User: The target is a YbhB/YbcL family Raf kinase inhibitor-like protein.

Target sequence: MAFNITTTAFENAKAIPKDHTCDGEDLSPRIRWDGEPKGTVSFALIMEDPDAPGGTFCHWIVYNLPPDCHELEKIIPKKKHLDNEAIQGKNDFGKIGYNGPCPPPGTEHRYFFRIFALKKKLPPEGINSLEEFYSAIDGSKLDEAEYMGKYYRNK

Starting binder: QRDKLSPKEQIEYLADLQPRGPEKLIENFLKEYKKNPEEYRAAVEEALGDPKLREIAEKLKKLMQ

A model of the two together, with the target as the first chain:
């Protein structure tokens, strides 16, 4: 089975419900993954928007998810240290944890959820941007998978 | 492809996002300001006259000084 990431909140390449966006309660969706290669020591997950003005925009960074962890429940609390010892980084709003789609009104952006299977744990400090995240996983990635949702904002 | 926003559109978007703390977008605005100071300064001055945009426009004006 290939490494994969899924959610029941929306179909791949389809609309993200408002409850997971700035037009609703801005709550993280339930995320599941499976099929990682042997030797996986930790997982990391990000959500990013490559369509944002000014460059790819980070919505979520989670890392040091344990190798026996295959799910993030919906509504992950907005705090740095999670109960399973996973760590959330700062997103590009400057907040810890998840902030959902909020594209300019009248536009539609793509939001990529990416899961990484890593052969090591990452340092618990210093990962507060996509640049720092990608630098931290360099040379340690065993596999990755993605799931994409879209969100259009009326105006 | 990546959205391209005029300086005025950027200010409007920043105002829309303001409760969330749009740090990266403010940094990008200031970076573009340094490349095109006249255009960005004119957009901020126009925004100061709009009640919906005044708060963010005042913040940007201070950061641009």

Expert: All structures and outcomes here are computed predictions, untested by experiment.

User: Is D16E expected to enhance or reduce affinity?

Expert: It is expected to enhance it greatly. Both side chains, on the binder's first helix, form a salt bridge with the target's R153. Glutamate's extra carbon may let it reach more comfortably. Binder L5 also gains contact with target P104, while binder D3 loses target P53. This mutant becomes the current lead.

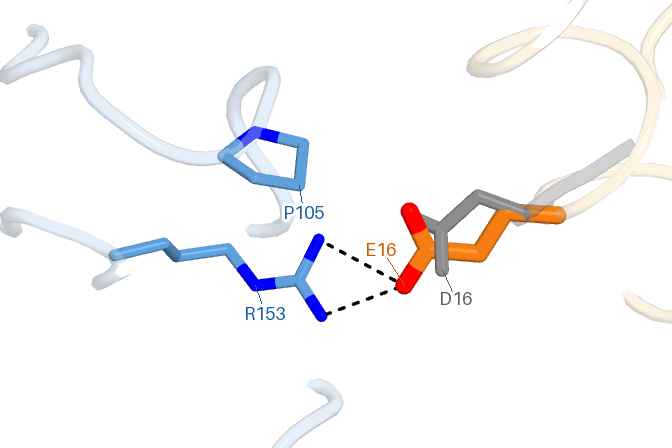
D16E near target P105 and R153, with the old side chain gray, the new one orange and target residues blue. Here and below, any dashes link polar atoms that lie close in one sampled model; some don't hold up in repeat predictions, and the text doesn't count them.

User: Does L25Q+E27K+A42K hold the target more firmly than the current lead does?

Expert: No, less firmly, in the prediction. Q25, on the second helix, meets the target's F57 as leucine did, but a polar amide probably suits that ring less. Positions 27 and 42 stay off the target, though indirect effects remain possible.

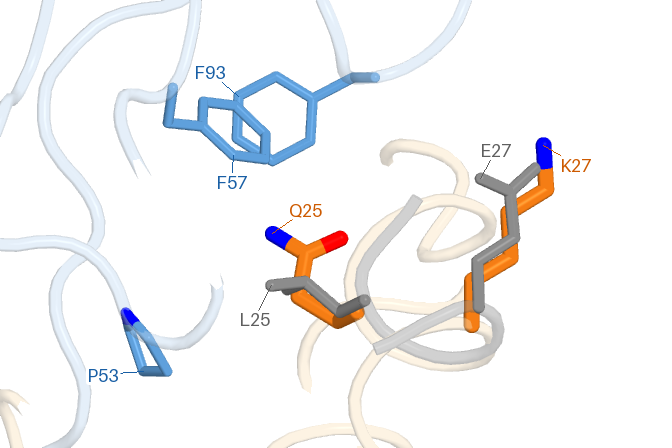
L25Q and E27K with target P53, F57 and F93.

User: Would I regret ordering D3M+G21W+N28F?

Expert: Probably; predicted binding gets much worse. In the opening loop, M3 loses aspartate's hydrogen bond to target H109. W21 finds no steady contact where glycine grazed target D92 and F93, although F28 adds target P53. Binder R20 also loses target N99 and G100, perhaps because tryptophan distorts the neighboring loop.

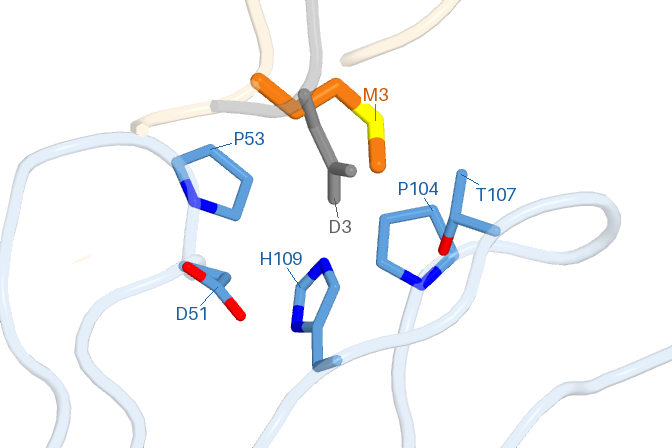
D3M with target D51, P53, T107 and H109.

User: Does D3N+L17F+N28Y help or hurt?

Expert: It is predicted to help, and becomes the current lead. N3 trades target T107 and H109 for D51. F17, on the first helix, adds target F93 to leucine's contact with C102. Y28, on the second, keeps target G54 and adds packing and a backbone hydrogen bond at P53. The new rings may outweigh binder R20's lost salt bridge to target D26, but no edit is isolated.

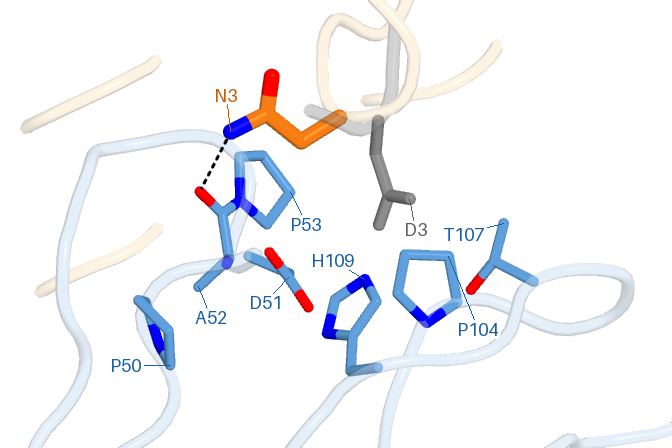
D3N with target D51, T107 and H109.

User: Is binding lost with E16W+F17M+K24I?

Expert: Yes, predicted binding falls steeply, with no reliable placement on the target. The edits remove the charge paired with target R153, the ring against target F93 and C102, and the lysine beside target D92. Any could matter.

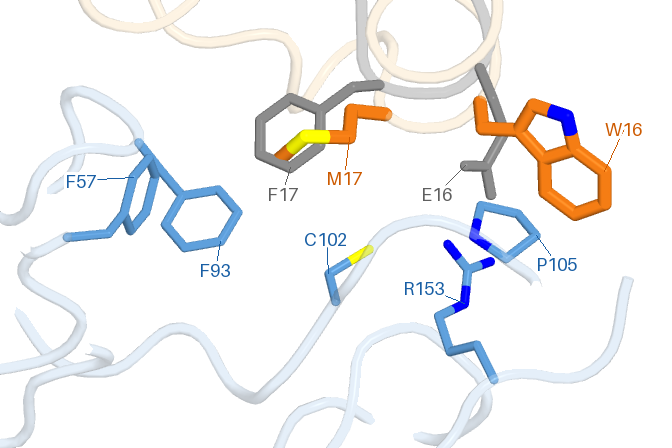
E16W and F17M with target F93, C102 and R153.

User: Should L25F raise or lower affinity?

Expert: It is expected to lower it sharply. Leucine only brushes the target's F57, whereas phenylalanine settles against P53. Binder L5 then loses its contact with that proline, and binder Y28 its hydrogen bond there. With these neighbors, the ring seems to disturb more than it adds.

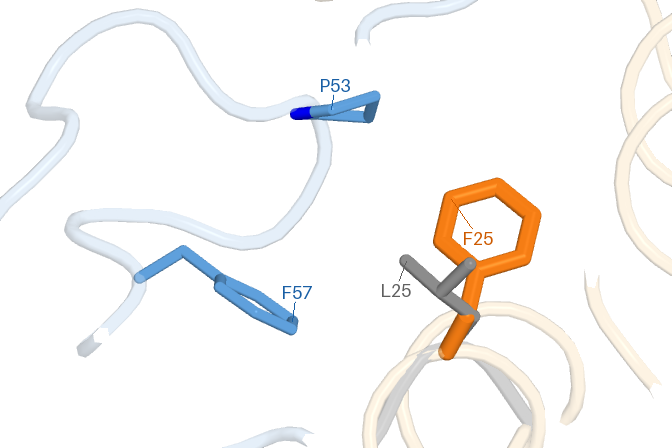
L25F with target P53 and F57.

User: Does K24G+L25F+Y28D give a firmer hold?

Expert: No, the predicted hold is far weaker, and no trustworthy complex emerges. Besides repeating L25F, it strips the second helix of its lysine against target D92 and its tyrosine against target P53 and G54. Glycine may also loosen the helix.

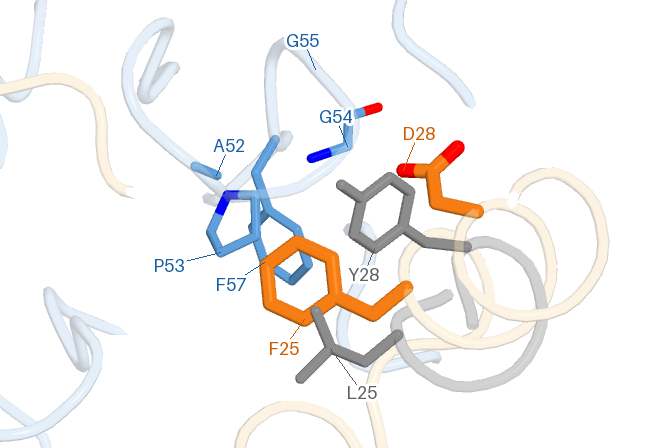
Y28D and L25F with target P53, G54 and F57.

User: Is L5I+F17M+K24A an order I'd regret?

Expert: Probably; modelled binding worsens. I5 keeps target P104 but loses P53, M17 keeps target C102 but loses F93, and A24 only skims target D92 and F57. Thinner packing may be the cost, despite new salt bridges from binder R2 and R20 to target D51 and D26, respectively.

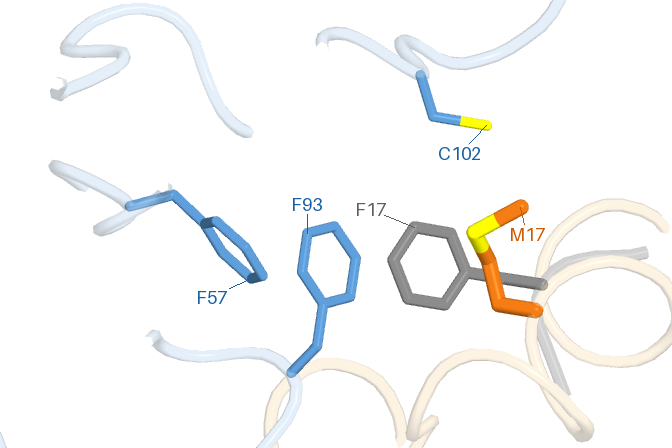
F17M with target F57, F93 and C102.

User: Will F17Y+R20F+Y28F help or hurt?

Expert: It is predicted to hurt badly. Arginine at the first helix's position 20 lies against target C22, F93 and C102, while phenylalanine finds no lasting partner. Y17 loses target C102, and F28 lacks the hydroxyl that bonded to target P53's backbone. Losing arginine is a plausible cause, though not isolated.

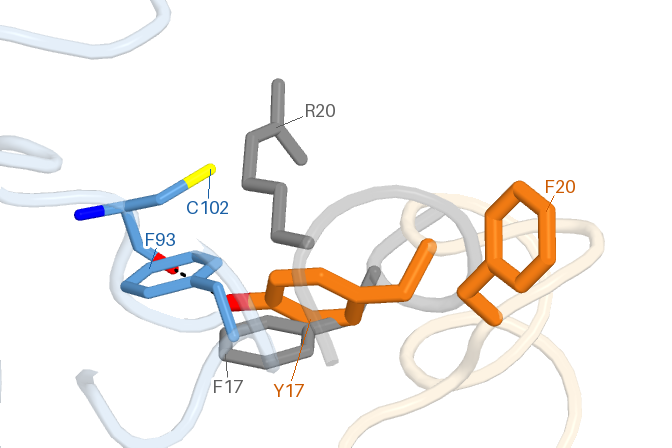
R20F and F17Y with target F93 and C102, the old binder laid onto the new pose.

User: Do I lose binding with L5F+F17L+L25F?

Expert: No, predicted binding improves, making this the current lead. F5 covers target P53 and P104 as leucine did, F25 reaches P53, and L17 only grazes target F93 and C102. Binder R20 regains its salt bridge to target D26 and binder Y13 adds target P105, although Y28 loses its hydrogen bond. Since L25F alone hurts, its effect seems to depend on positions 5 or 17; perhaps the smaller L17 leaves it room.

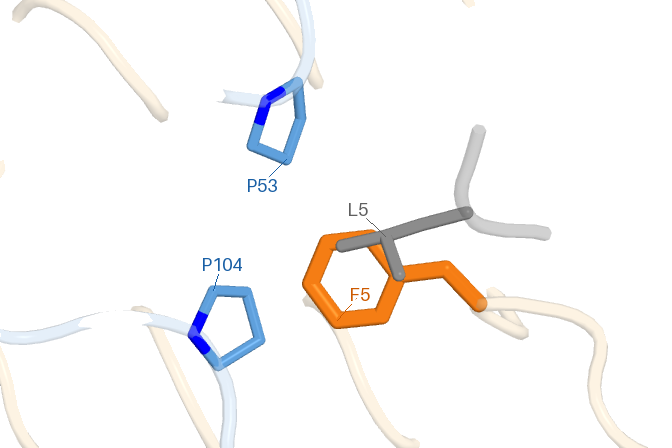
L5F with target P53 and P104.

User: Is F5L+L14I+Y28H expected to enhance or reduce affinity?

Expert: Neither, in the prediction, so the current lead stays. L5 keeps target P104 but loses P53, and position 14 remains off the target. H28 lies against target P53 and G54 like tyrosine, suggesting another ring can serve there.

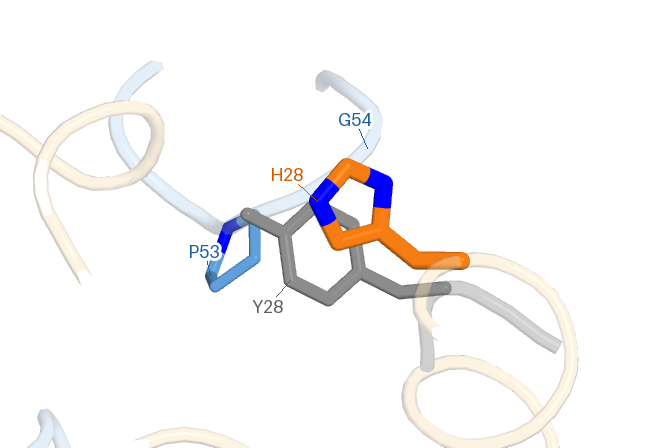
Y28H with target P53 and G54.

User: Does F25Y leave the target more firmly bound?

Expert: No, about as firmly, according to the prediction. Tyrosine keeps the contact with target P53 and adds F57, so the hydroxyl appears tolerated without clear benefit. F25 stays.

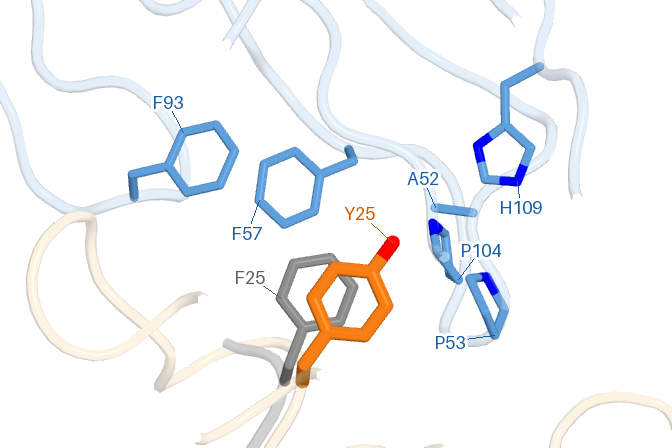
F25Y with target P53 and F57.

User: Might I regret ordering E9L+L17A+K24R?

Expert: Probably; predicted binding is far poorer, with no dependable docking. E9L removes the first helix's salt bridge to target K155, and L17A shrinks a side chain near target F93 and C102. K24R keeps the charge but changes the shape against target F57 and D92. Their effects can't be separated.

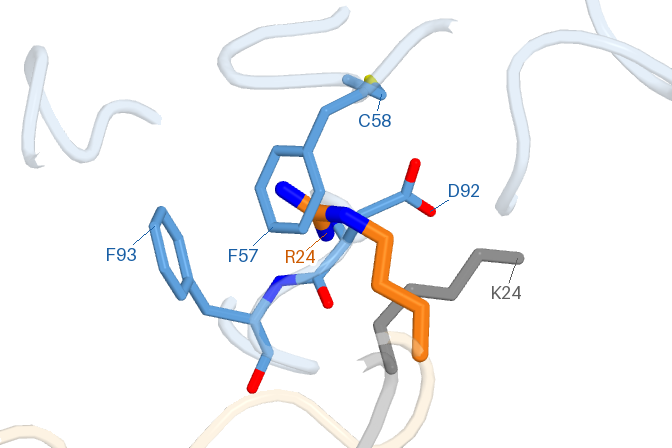
K24R with target F57, D92 and F93, the mutant laid onto the earlier design's pose.

User: Is Q10L+Y28H+D50N a help or a hindrance?

Expert: A hindrance, as modelled. H28 keeps tyrosine's contacts with target P53 and G54, and positions 10 and 50 have no steady target contact before or after. Binder Y13 loses target P105, but that also happens with F5L+L14I+Y28H, so the contacts don't explain the decline.

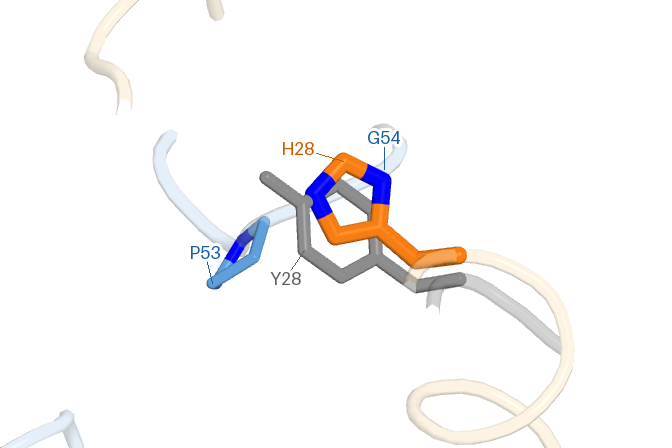
Y28H with target P53 and G54.

User: Is binding lost with F5P+P19K+R20E?

Expert: Yes, predicted binding drops heavily, and the binder's position becomes uncertain. R20E puts a negative charge where arginine pairs with target D26 and hydrogen-bonds to target G100's backbone. P19K brings a positive charge near target K95, and F5P removes a ring from target P53 and P104. Repulsion may compound the lost packing.

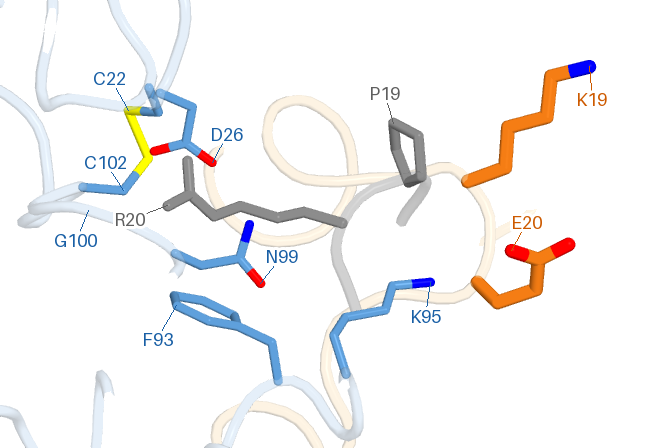
R20E and P19K with target D26, K95 and G100, the mutant laid onto the earlier design's pose.

User: Would Y13F+E16K+P19I strengthen or weaken affinity?

Expert: It is expected to weaken it greatly, leaving no credible complex. On the first helix, Y13F removes the hydroxyl bonded to target C102's backbone, while E16K turns attraction to target R153 into likely repulsion. P19I replaces a proline that just brushes target K95, and may alter the helix's end.

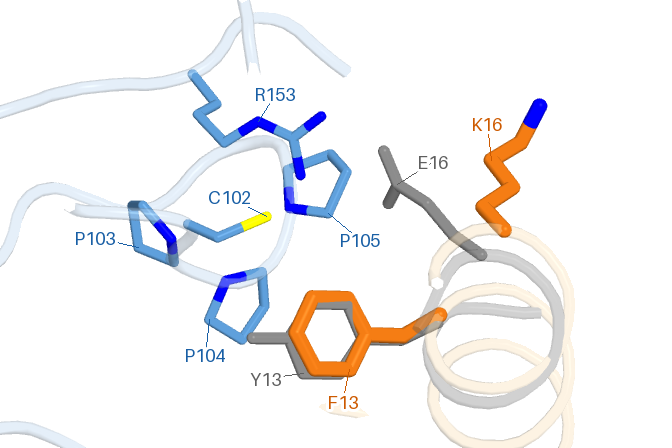
Y13F and E16K with target C102, P103, P104 and R153, the mutant laid onto the earlier design's pose.

User: Does L17Q+G21D+E23L grip more firmly than the current lead?

Expert: No, far less firmly in the prediction, which cannot place it reliably. All the original residues lightly touch the target's F93. Polar glutamine and charged aspartate may suit that ring poorly, or the turn between the helices may need glycine's flexibility.

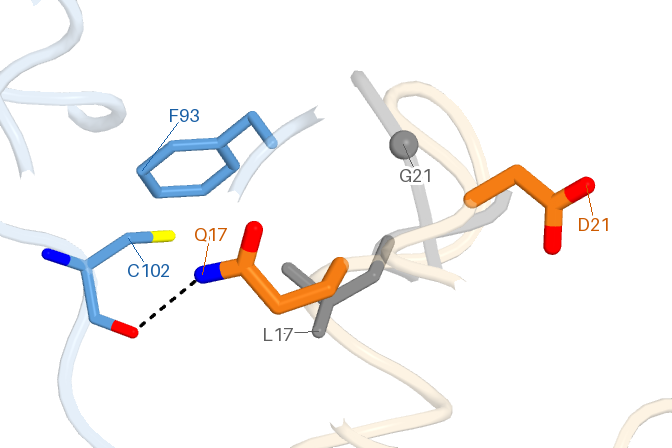
L17Q and G21D with target F93 and C102.

User: Would ordering Y13W+R20F+K24Q be cause for regret?

Expert: Probably; expected binding is much worse, without a convincing bound structure. Tryptophan is bulkier than the tyrosine lying along target P103, P104 and P105, and lacks its hydroxyl. The other edits remove positive charges beside target D26 and D92. Any of these could contribute.

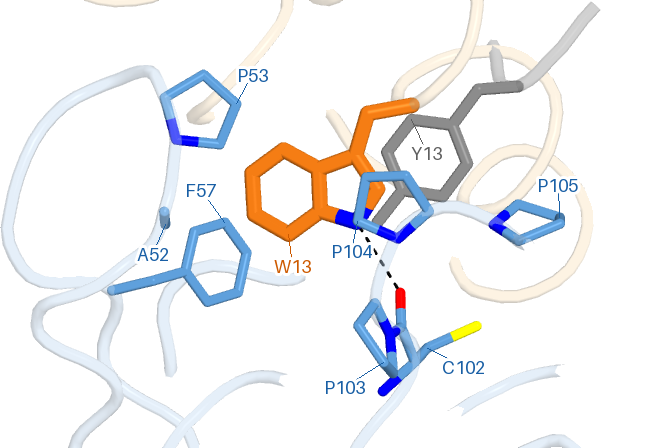
Y13W with target C102, P103, P104 and P105.

User: Does L14I help or hurt?

Expert: Neither, in the prediction. Neither side chain holds a steady target contact from this spot on the first helix. Binder Y13 loses target P105, suggesting that contact is dispensable. L14 stays.

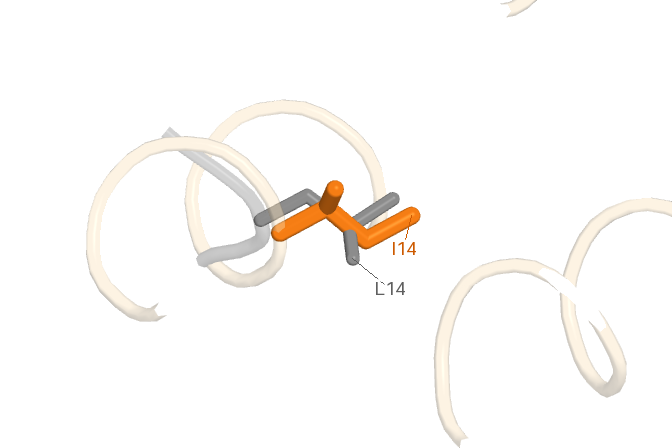
L14I, with no target residue close enough to be drawn.

User: Which design is best overall?

Expert: The L5F+F17L+L25F mutant, predicted to bind far better than the start. With position 17 back to leucine, it carries D3N+L5F+D16E+L25F+N28Y.

Final binder: QRNKFSPKEQIEYLAELQPRGPEKFIEYFLKEYKKNPEEYRAAVEEALGDPKLREIAEKLKKLMQ

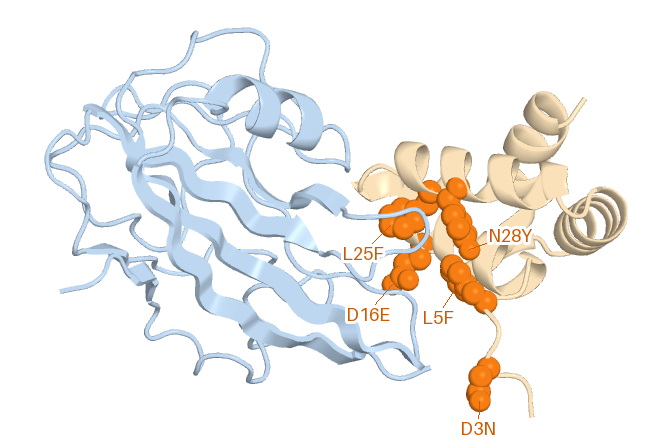
The final complex, with the target pale blue, the binder pale orange and side chains that differ from the start as orange spheres.

User: What does this target want from a binder?

Expert: The predictions favor rings against its proline-rich loops. Binder F5, F25 and Y28 surround target P53, while binder Y13 lies along target P103 to P105 and hydrogen-bonds to C102's backbone. Tyrosine also serves at 25, and a mutant with leucine at 5 and histidine at 28 scores about as well. Position 17 suits leucine or phenylalanine, depending on its neighbors.

They also favor complementary charges: binder E16 at target R153, E9 at target K155, R20 at target D26, and K24 beside target D92 and F57. Glutamate over aspartate at 16 is the clearest single gain.

The predictions argue against adding F25 alone beside L5 and F17. Charge reversals at 16 or 20, and replacements of E9, Y13, R20, G21 or K24, also look best avoided, though each appears only alongside other edits, so its own cost is uncertain.